The binder covers a surface of a FAS1 domain-containing protein from leotiomyceta that is formed by several helices and neighbouring loops. Aromatic and aliphatic side chains lie there alongside both basic and acidic residues. The starting design is a 71-residue minibinder that meets this surface mainly through its first two helices.

Target sequence: MAQPNQQPLEALADSAPAPQSASSSILSDLLPSQKRINIFAGFTRDVSSVLSRLESTSENTTLLAPLNTVLSSLPRKPWESPADYDKLGANAYSGSEGSERAAENLKRFTEAHVVCERPWEEGKKVKTLGGGEVWWETHGEEGERRIMPGKVEVEGVVGKAGNGEVWMLRGVVDFRQ

Starting design: QDEEVIEALLAFFKDDPVDLKTYARIQLKNGGDIDFFIELFLKMMEKNPDKAEEIKELLEEVLEEYEEENQ

Predicted structure:
């Protein structure tokens, strides 16, 4: 009884430097340790529909997380839309309305990377939280996974927790940049 | 804050302080840590002394909006 009032806030993520998947019970606690995807991990904290799922003990998620290097190589940031620039000009994301527009675009990008099931069987077509349809297949001589239809290569399957797992991507899910 | 996250974000922004401002505004409205973003702006100024005045002006705009919205 002496420690229960402190454990819900502190014990979820930080008790020990244990093996990645074995000691974490929740994706939201696991993501801060995944340094190669920490930009995308930050996006998930900004999008309440995604964050609530990653914190849920009753939902299973396959999170498709682009690598930092992938995000850095995009021709436009995830909150940028050519249509917004065409209609509103260089100030498309200025002011309160612009901030909300950027936030909505980032939300759509982030939700496109959330598969609402785990395990996710090869070839099974599912809709992401963002509504797009994806499936995955094995390809190449080493049996690497890729996300379809965009042929996005999976770098690795990491971050296994009680409510889901994280797949690191070498691209972004079929999202118009 | 975590230096590795800061370095990843600086690479992500590629010395574009307008993109940093946009991201900061999104994060701060969602409860992000203002001190983290101050550090991030300061690091960008350090790496880009030729843009330091522009970066400073954008930081000041972020701070003014943050204070107005957190009264």
């Amino acid at each position: 009884m002496a420690q229960p009032n402190q454990q819900p806030l502190e014990a979820l993520a930080d008790s020990a430097p244990a093996p990645q998947s074995a000691s974490s019970s929740i994706l939201s606690d696991l993501l801060p340790s995944q340094k190669r995807i920490n930009i995308f991990a930050g996006f998930t904290r900004d999008v309440s529909s995604v964050l609530s799922r990653l914190e849920s003990t009753s939902e299973n998620t396959t999170l498709l997380a682009p690598l930092n290097t992938v995000l850095s190589s995009l021709p436009r940031k995830p909150w940028e839309s050519p249509a917004d620039y065409d209609k509103l000009g260089a100030n498309a994301y200025s002011g309160s309305e612009g901030s909300e527009r950027a936030a909505e675009n980032l939300k759509r990008f982030t939700e496109a990377h959330v598969v609402c099931e785990r395990p996710w069987e090869e070839g099974k077509k599912v809709k992401t939280l963002g509504g797009g349809e994806v499936w995955w297949e094995t390809h190449g001589e080493e049996g690497e996974r890729r996300i379809m239809p965009g042929k996005v290569e999976v770098e690795g399957v990491v971050g296994k927790a009680g409510n889901g797992e994280v797949w690191m991507l070498r691209g972004v899910v079929d999202f118009r940049q | 804050q975590d230096e590795e996250v800061i370095e990843a974000l600086l690479a992500f922004f590629k010395d574009d302080p307008v993109d940093l401002k946009t991201y900061a505004r999104i994060q701060l409205k969602n409860g992000g840590d203002i001190d983290f973003f101050i550090e991030l702006f300061l690091k960008m100024m350090e790496k880009n002394p030729d843009k330091a005045e522009e970066i400073k002006e954008l930081l000041e705009e972020v701070l003014e909006e943050y204070e107005e919205e957190n009264q």

All structures and changes in binding described here are computational predictions, not experimental observations. Each mutant is made from, and compared with, the baseline, meaning the best design up to that point.

At the outset, the binder's helix 1 runs past target K35, N38 and I39, and its F12 reaches the loop that carries target K77, P78 and W79. Helix 2 also rests on W79 and extends to target F43, D46, A102, A103 and L106.

F12M has a large negative predicted effect. Binder F12 packs against target I39, L71, K77, P78 and W79 and forms a backbone hydrogen bond to K77. The methionine keeps I39 and L71 and reaches S72, but lets go of the loop. Binder Q27 also loses its hydrogen bond to target D46. A flexible chain probably cannot bridge the helices and the loop as a broad, rigid ring does.

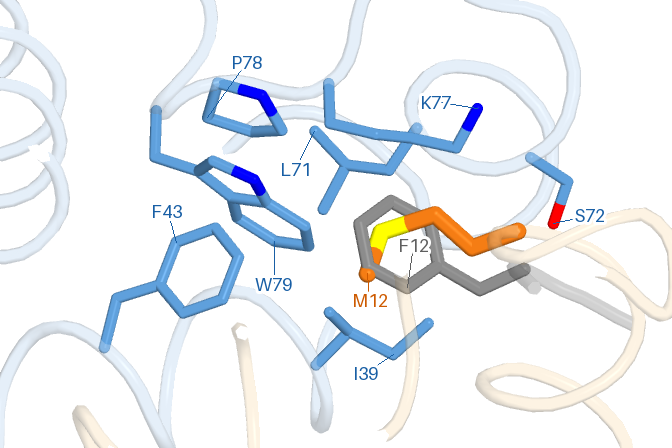
F12M beside target I39, F43, L71, K77, P78 and W79, with the old side chain in gray, the new one in orange and target residues in blue. These views use one predicted model apiece and draw its polar contacts as dashes; a bond that most other predictions lack is treated as absent in the text.

With Y23F, the modelled interface deteriorates. Both rings lie against target F43 and W79, so the contacts do not explain the result. The only chemical difference is the hydroxyl group, which suggests that this site favors a ring with a polar tip.

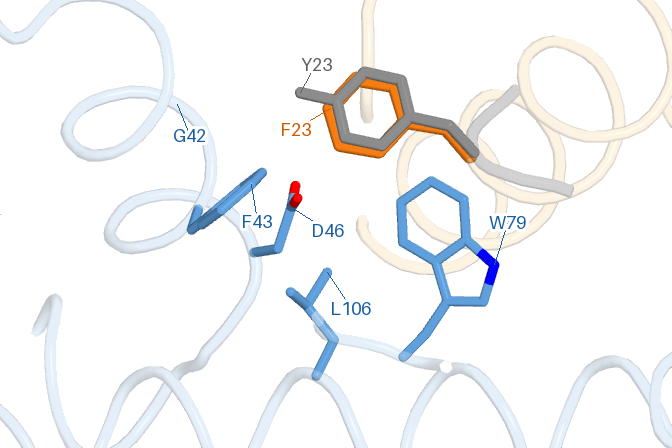
Y23F with target G42, F43, D46, W79 and L106.

E4D improves the modelled interface and becomes the baseline. Like the glutamate, the aspartate rests against target K35 and forms a salt bridge with it. The shorter side chain may hold the same charge pair with less loss of flexibility, although the contacts show no difference.

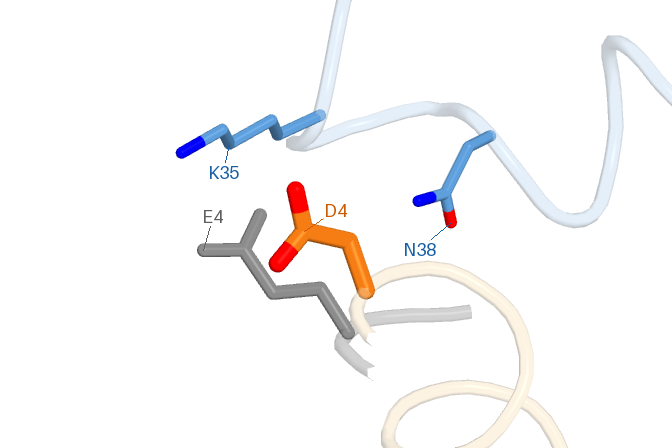
E4D with target K35 and N38.

For N30L, the predicted effect is strongly negative. Leucine still touches target D46, but places a nonpolar group beside a carboxylate and lacks the hydrogen-bonding amide of asparagine. Binder R25 and K29 pick up contacts around target S99 and E100, while binder F12 loses its hydrogen bond to K77 and binder D19 leaves W79. The binder appears to shift at the expense of its hold on the loop.

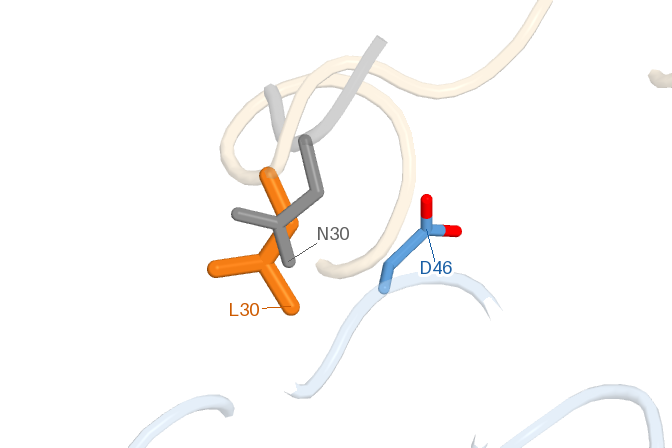
N30L with target D46.

The modelled interface deteriorates with D4S. The small, neutral serine only grazes target K35 and N38, and the salt bridge disappears. Since both acidic residues pair with K35, the missing charge is the likely cause.

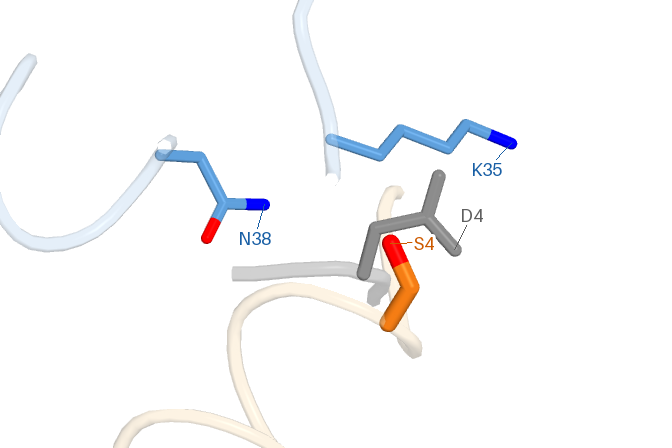
D4S with target K35 and N38.

The double mutant K14T/K29R has a negative predicted effect. Binder K14, in the loop after helix 1, donates a hydrogen bond to the backbone of target S72, whereas the shorter threonine makes no persistent contact. Position 29 stays marginal, brushing target S96 as lysine and A103 as arginine. Loss of the hydrogen bond is a plausible explanation, but the two mutations cannot be separated here.

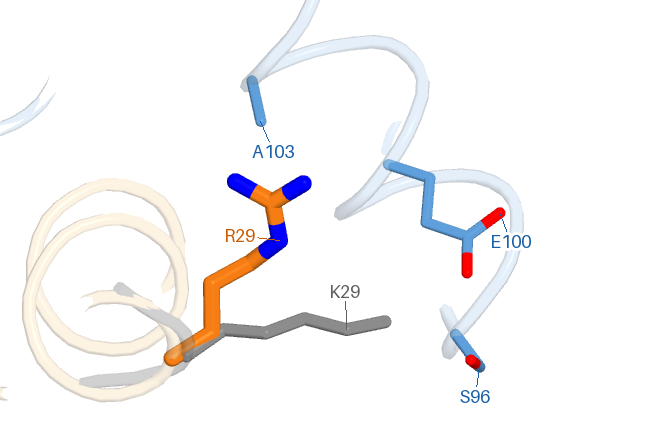
The K29R mutation of K14T/K29R, with target S96, E100 and A103.

In F12M/K29R, the modelled interface deteriorates sharply. Binder R29 now forms a salt bridge with target E100, but M12 loses P78, W79 and the hydrogen bond to K77, and binder I26 separates from target L106. The result resembles that of F12M alone, so the new charge pair does not seem to compensate for the missing ring.

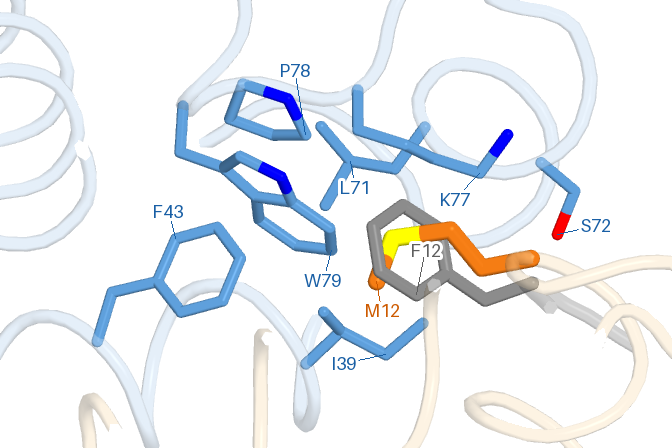
The F12M mutation of F12M/K29R, with target I39, F43, L71, S72, K77, P78 and W79.

Y23E produces a large negative predicted effect. The mutant cannot be placed on the target with confidence, so its contacts are unknown. It removes the ring that lies against target F43 and W79 and puts a charge in its place, which is probably costly on such a nonpolar patch.

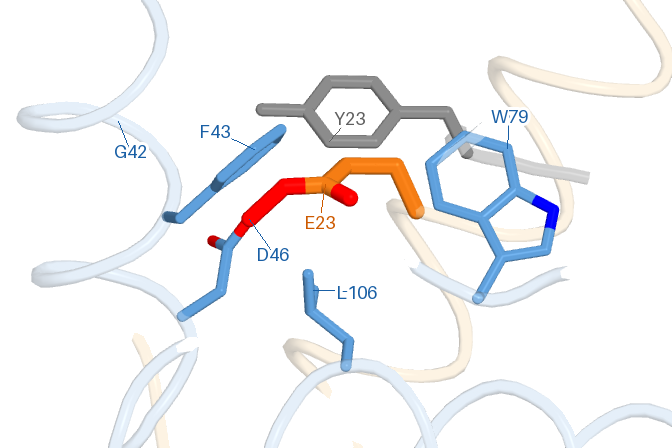
Y23E with target G42, F43, D46, W79 and L106.

When F12M is made alone on the E4D baseline, the modelled interface deteriorates severely. This time the methionine touches target I39, F43 and W79 and keeps the backbone hydrogen bond to K77, but no longer packs against L71, K77 or P78. Binder K14 also loses its bond to target S72. Retaining the hydrogen bond to K77 is evidently not enough.

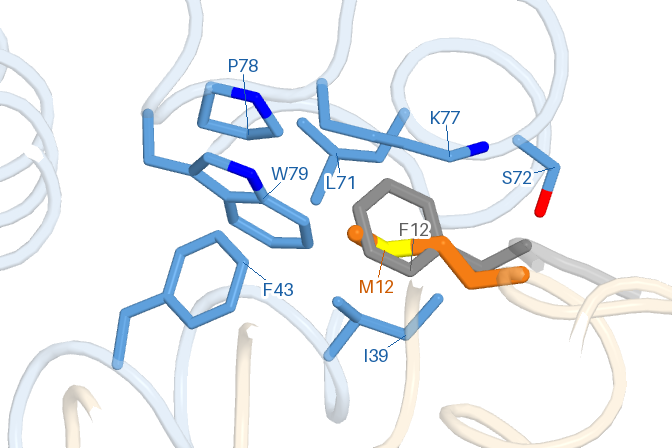
F12M on the E4D baseline, with target I39, F43, L71, S72, K77, P78 and W79.

The predicted effect of A8V is also strongly negative. Valine keeps the alanine's contact with target I39 and adds N68, yet binder D4, V5 and L9 lose their packing against K35, N38 and I39, respectively. The branched side chain probably acts as a wedge, lifting helix 1 where alanine allows a close approach.

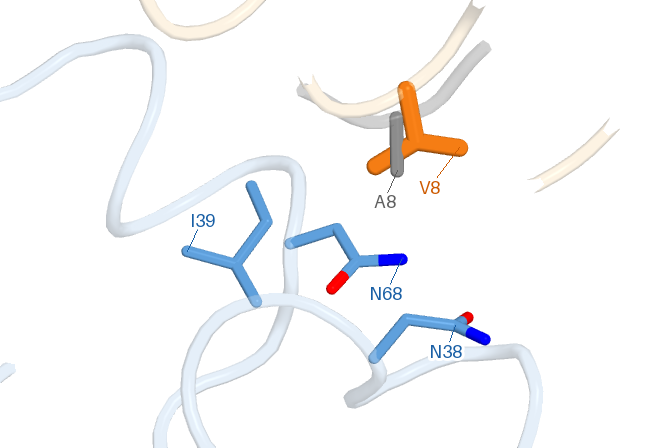
A8V with target N38, I39 and N68.

With D19A, the modelled interface improves, and the mutation is carried forward alongside E4D. The aspartate touches target K77 and W79 and forms a salt bridge with K77, but also sits near the like charge of E80. Alanine keeps only the packing against K77, and binder F13 now settles against K77 and W79. Relief of repulsion and added aromatic packing may outweigh the lost salt bridge, even though binder D16 now lies near E80.

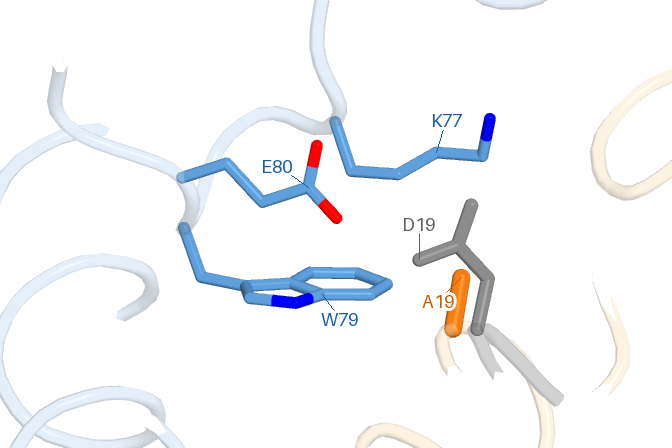
D19A with target K77, W79 and E80.

V5E leaves the modelled interface about as good as before and is not retained. Glutamate preserves the valine's contact with target N38 and adds a salt bridge to R45, while binder Y23 gains a contact with target L106. The cost of stripping water from the charged groups may offset what their pairing provides.

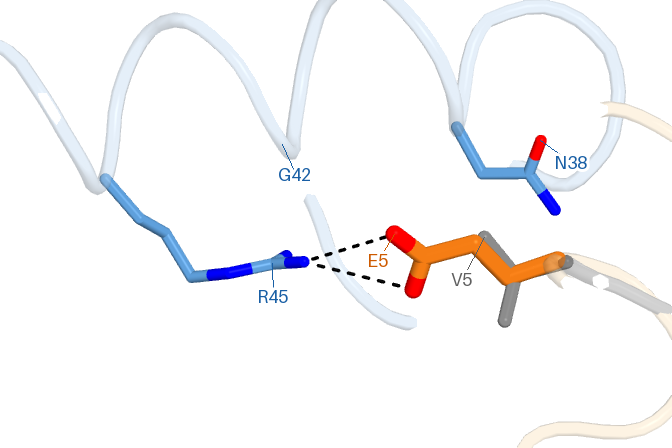
V5E with target N38, G42 and R45.

On the E4D/D19A baseline, F12M has a large negative predicted effect. Methionine touches target I39, F43, L71 and P78 but not K77 or W79. Binder D4 loses its salt bridge to target K35 and binder F13 leaves K77, although binder D16 gains a salt bridge to that lysine. Across these backgrounds, methionine covers a varying part of the site but never the full span of the phenylalanine.

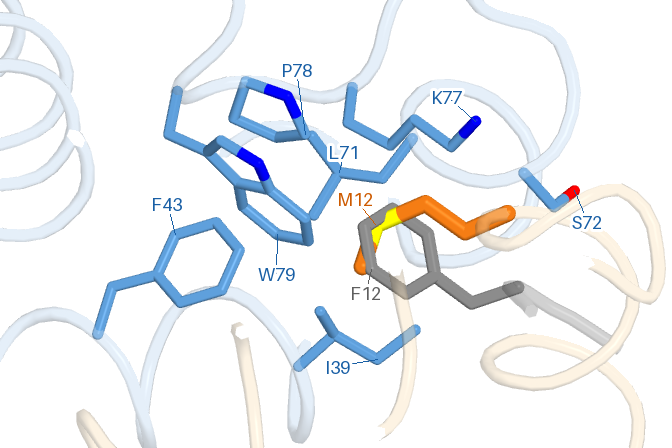
F12M on the E4D/D19A baseline, with target I39, F43, L71, S72, K77, P78 and W79.

For Q27R, the predicted effect is essentially neutral, and the baseline stands. The glutamine's hydrogen bond to target D46 gives way to a salt bridge, but the arginine also comes close to target R45. Attraction and repulsion may roughly cancel at this pair of oppositely charged neighbours.

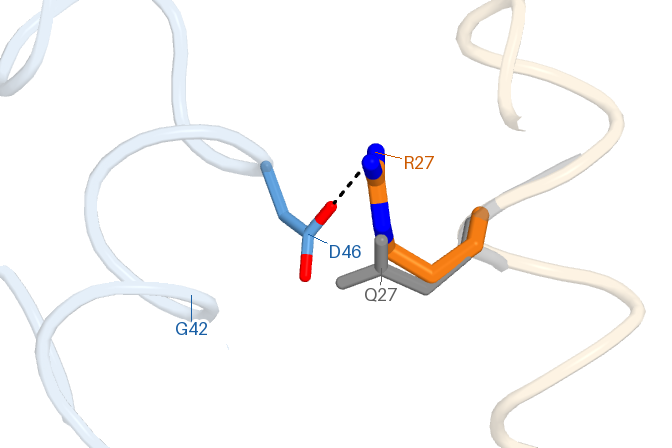
Q27R with target G42 and D46.

T22S causes the modelled interface to deteriorate greatly. Serine, like threonine, touches target W79, but the register of helix 1 changes. Binder D4 and V5 lose their packing against K35 and N38 and find other contacts, binder D2 pairs with target R45, and binder F12 loses its hydrogen bond to K77. The threonine methyl group may help seat the binder against W79, although the local contacts alone do not account for so large a change.

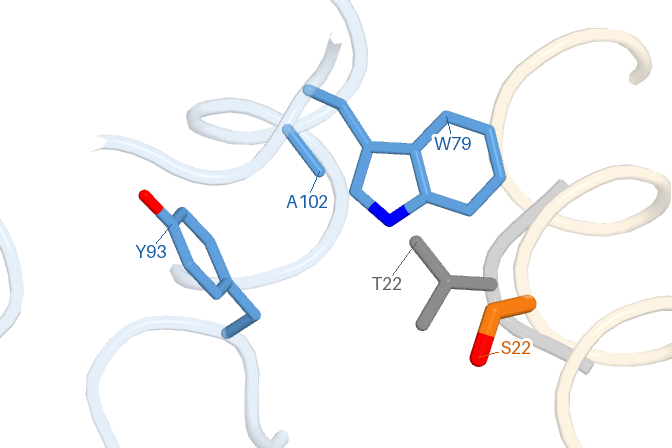
T22S with target W79, Y93 and A102.

L9M makes little difference to the modelled interface and is set aside. Either side chain packs against target I39, and added contacts of binder F12 with F43 and binder Y23 with L106 bring no clear benefit. Unlike position 12, this position seems to accept a flexible hydrophobic residue.

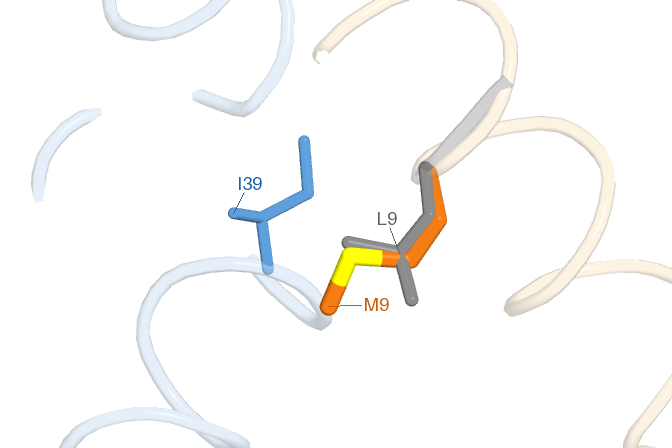
L9M with target I39.

The combination V5E/Q27D has a positive predicted effect and becomes the baseline. Binder E5 again touches target N38 and pairs with R45. Binder D27 remains against target D46, but trades a hydrogen bond for an apparently unfavorable meeting of like charges. Meanwhile, binder Y23 gains a hydrogen bond to D46, N30 packs against that residue, and F12 reaches target F43. Because V5E alone is neutral, the gain appears to need Q27D, either by itself or together with E5. The aspartate's own contacts do not explain it, and the benefit may come from the adjustment of its neighbours.

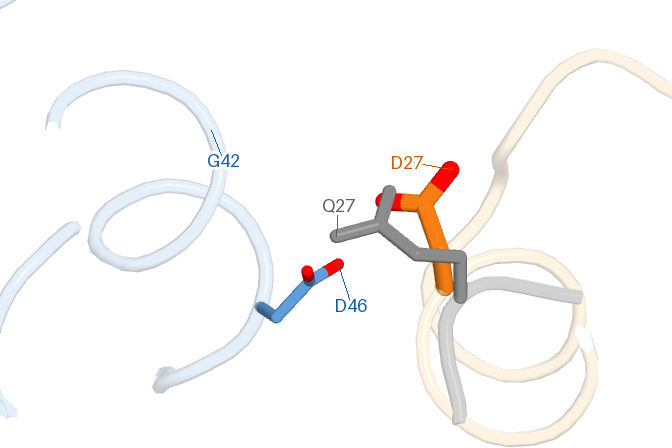
The Q27D mutation of V5E/Q27D, with target G42 and D46.

The best design overall is therefore E4D/V5E/D19A/Q27D. Its interface is predicted with confidence and is greatly improved over that of the starting design.

Final design: QDEDEIEALLAFFKDDPVALKTYARIDLKNGGDIDFFIELFLKMMEKNPDKAEEIKELLEEVLEEYEEENQ

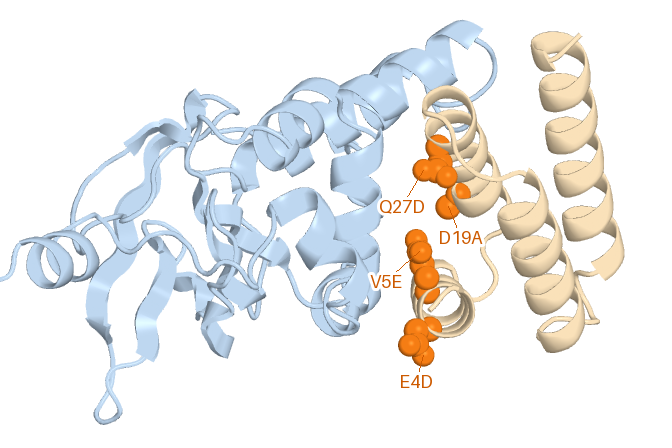
The whole final complex, with the target in pale blue, the binder in pale orange and the side chains that differ from the start as orange spheres.

For this target, the predictions favor an aromatic core on the binder: phenylalanine at position 12, spanning target I39, F43, L71 and the K77–W79 loop, and tyrosine at position 23, lying against F43 and W79 with its hydroxyl available to D46. Close fit around that core also appears to matter. Position 8 favors a small alanine against I39, position 22 favors threonine against W79, and position 9 accepts leucine or methionine. Near target K77 and E80, alanine is preferred to aspartate at binder position 19.

At the edges, the predictions favor an acid at binder position 4, preferably aspartate, for target K35, and a polar asparagine at position 30 for the backbone of D46. Glutamate at position 5 and aspartate at position 27 are favored as a pair, and lysine at position 14 is tentatively worth keeping. The changes to avoid are loss of either core ring or the tyrosine hydroxyl, extra bulk at position 8, serine at position 4 or 22, and leucine at position 30. An added salt bridge alone does not reliably improve predicted binding on this surface.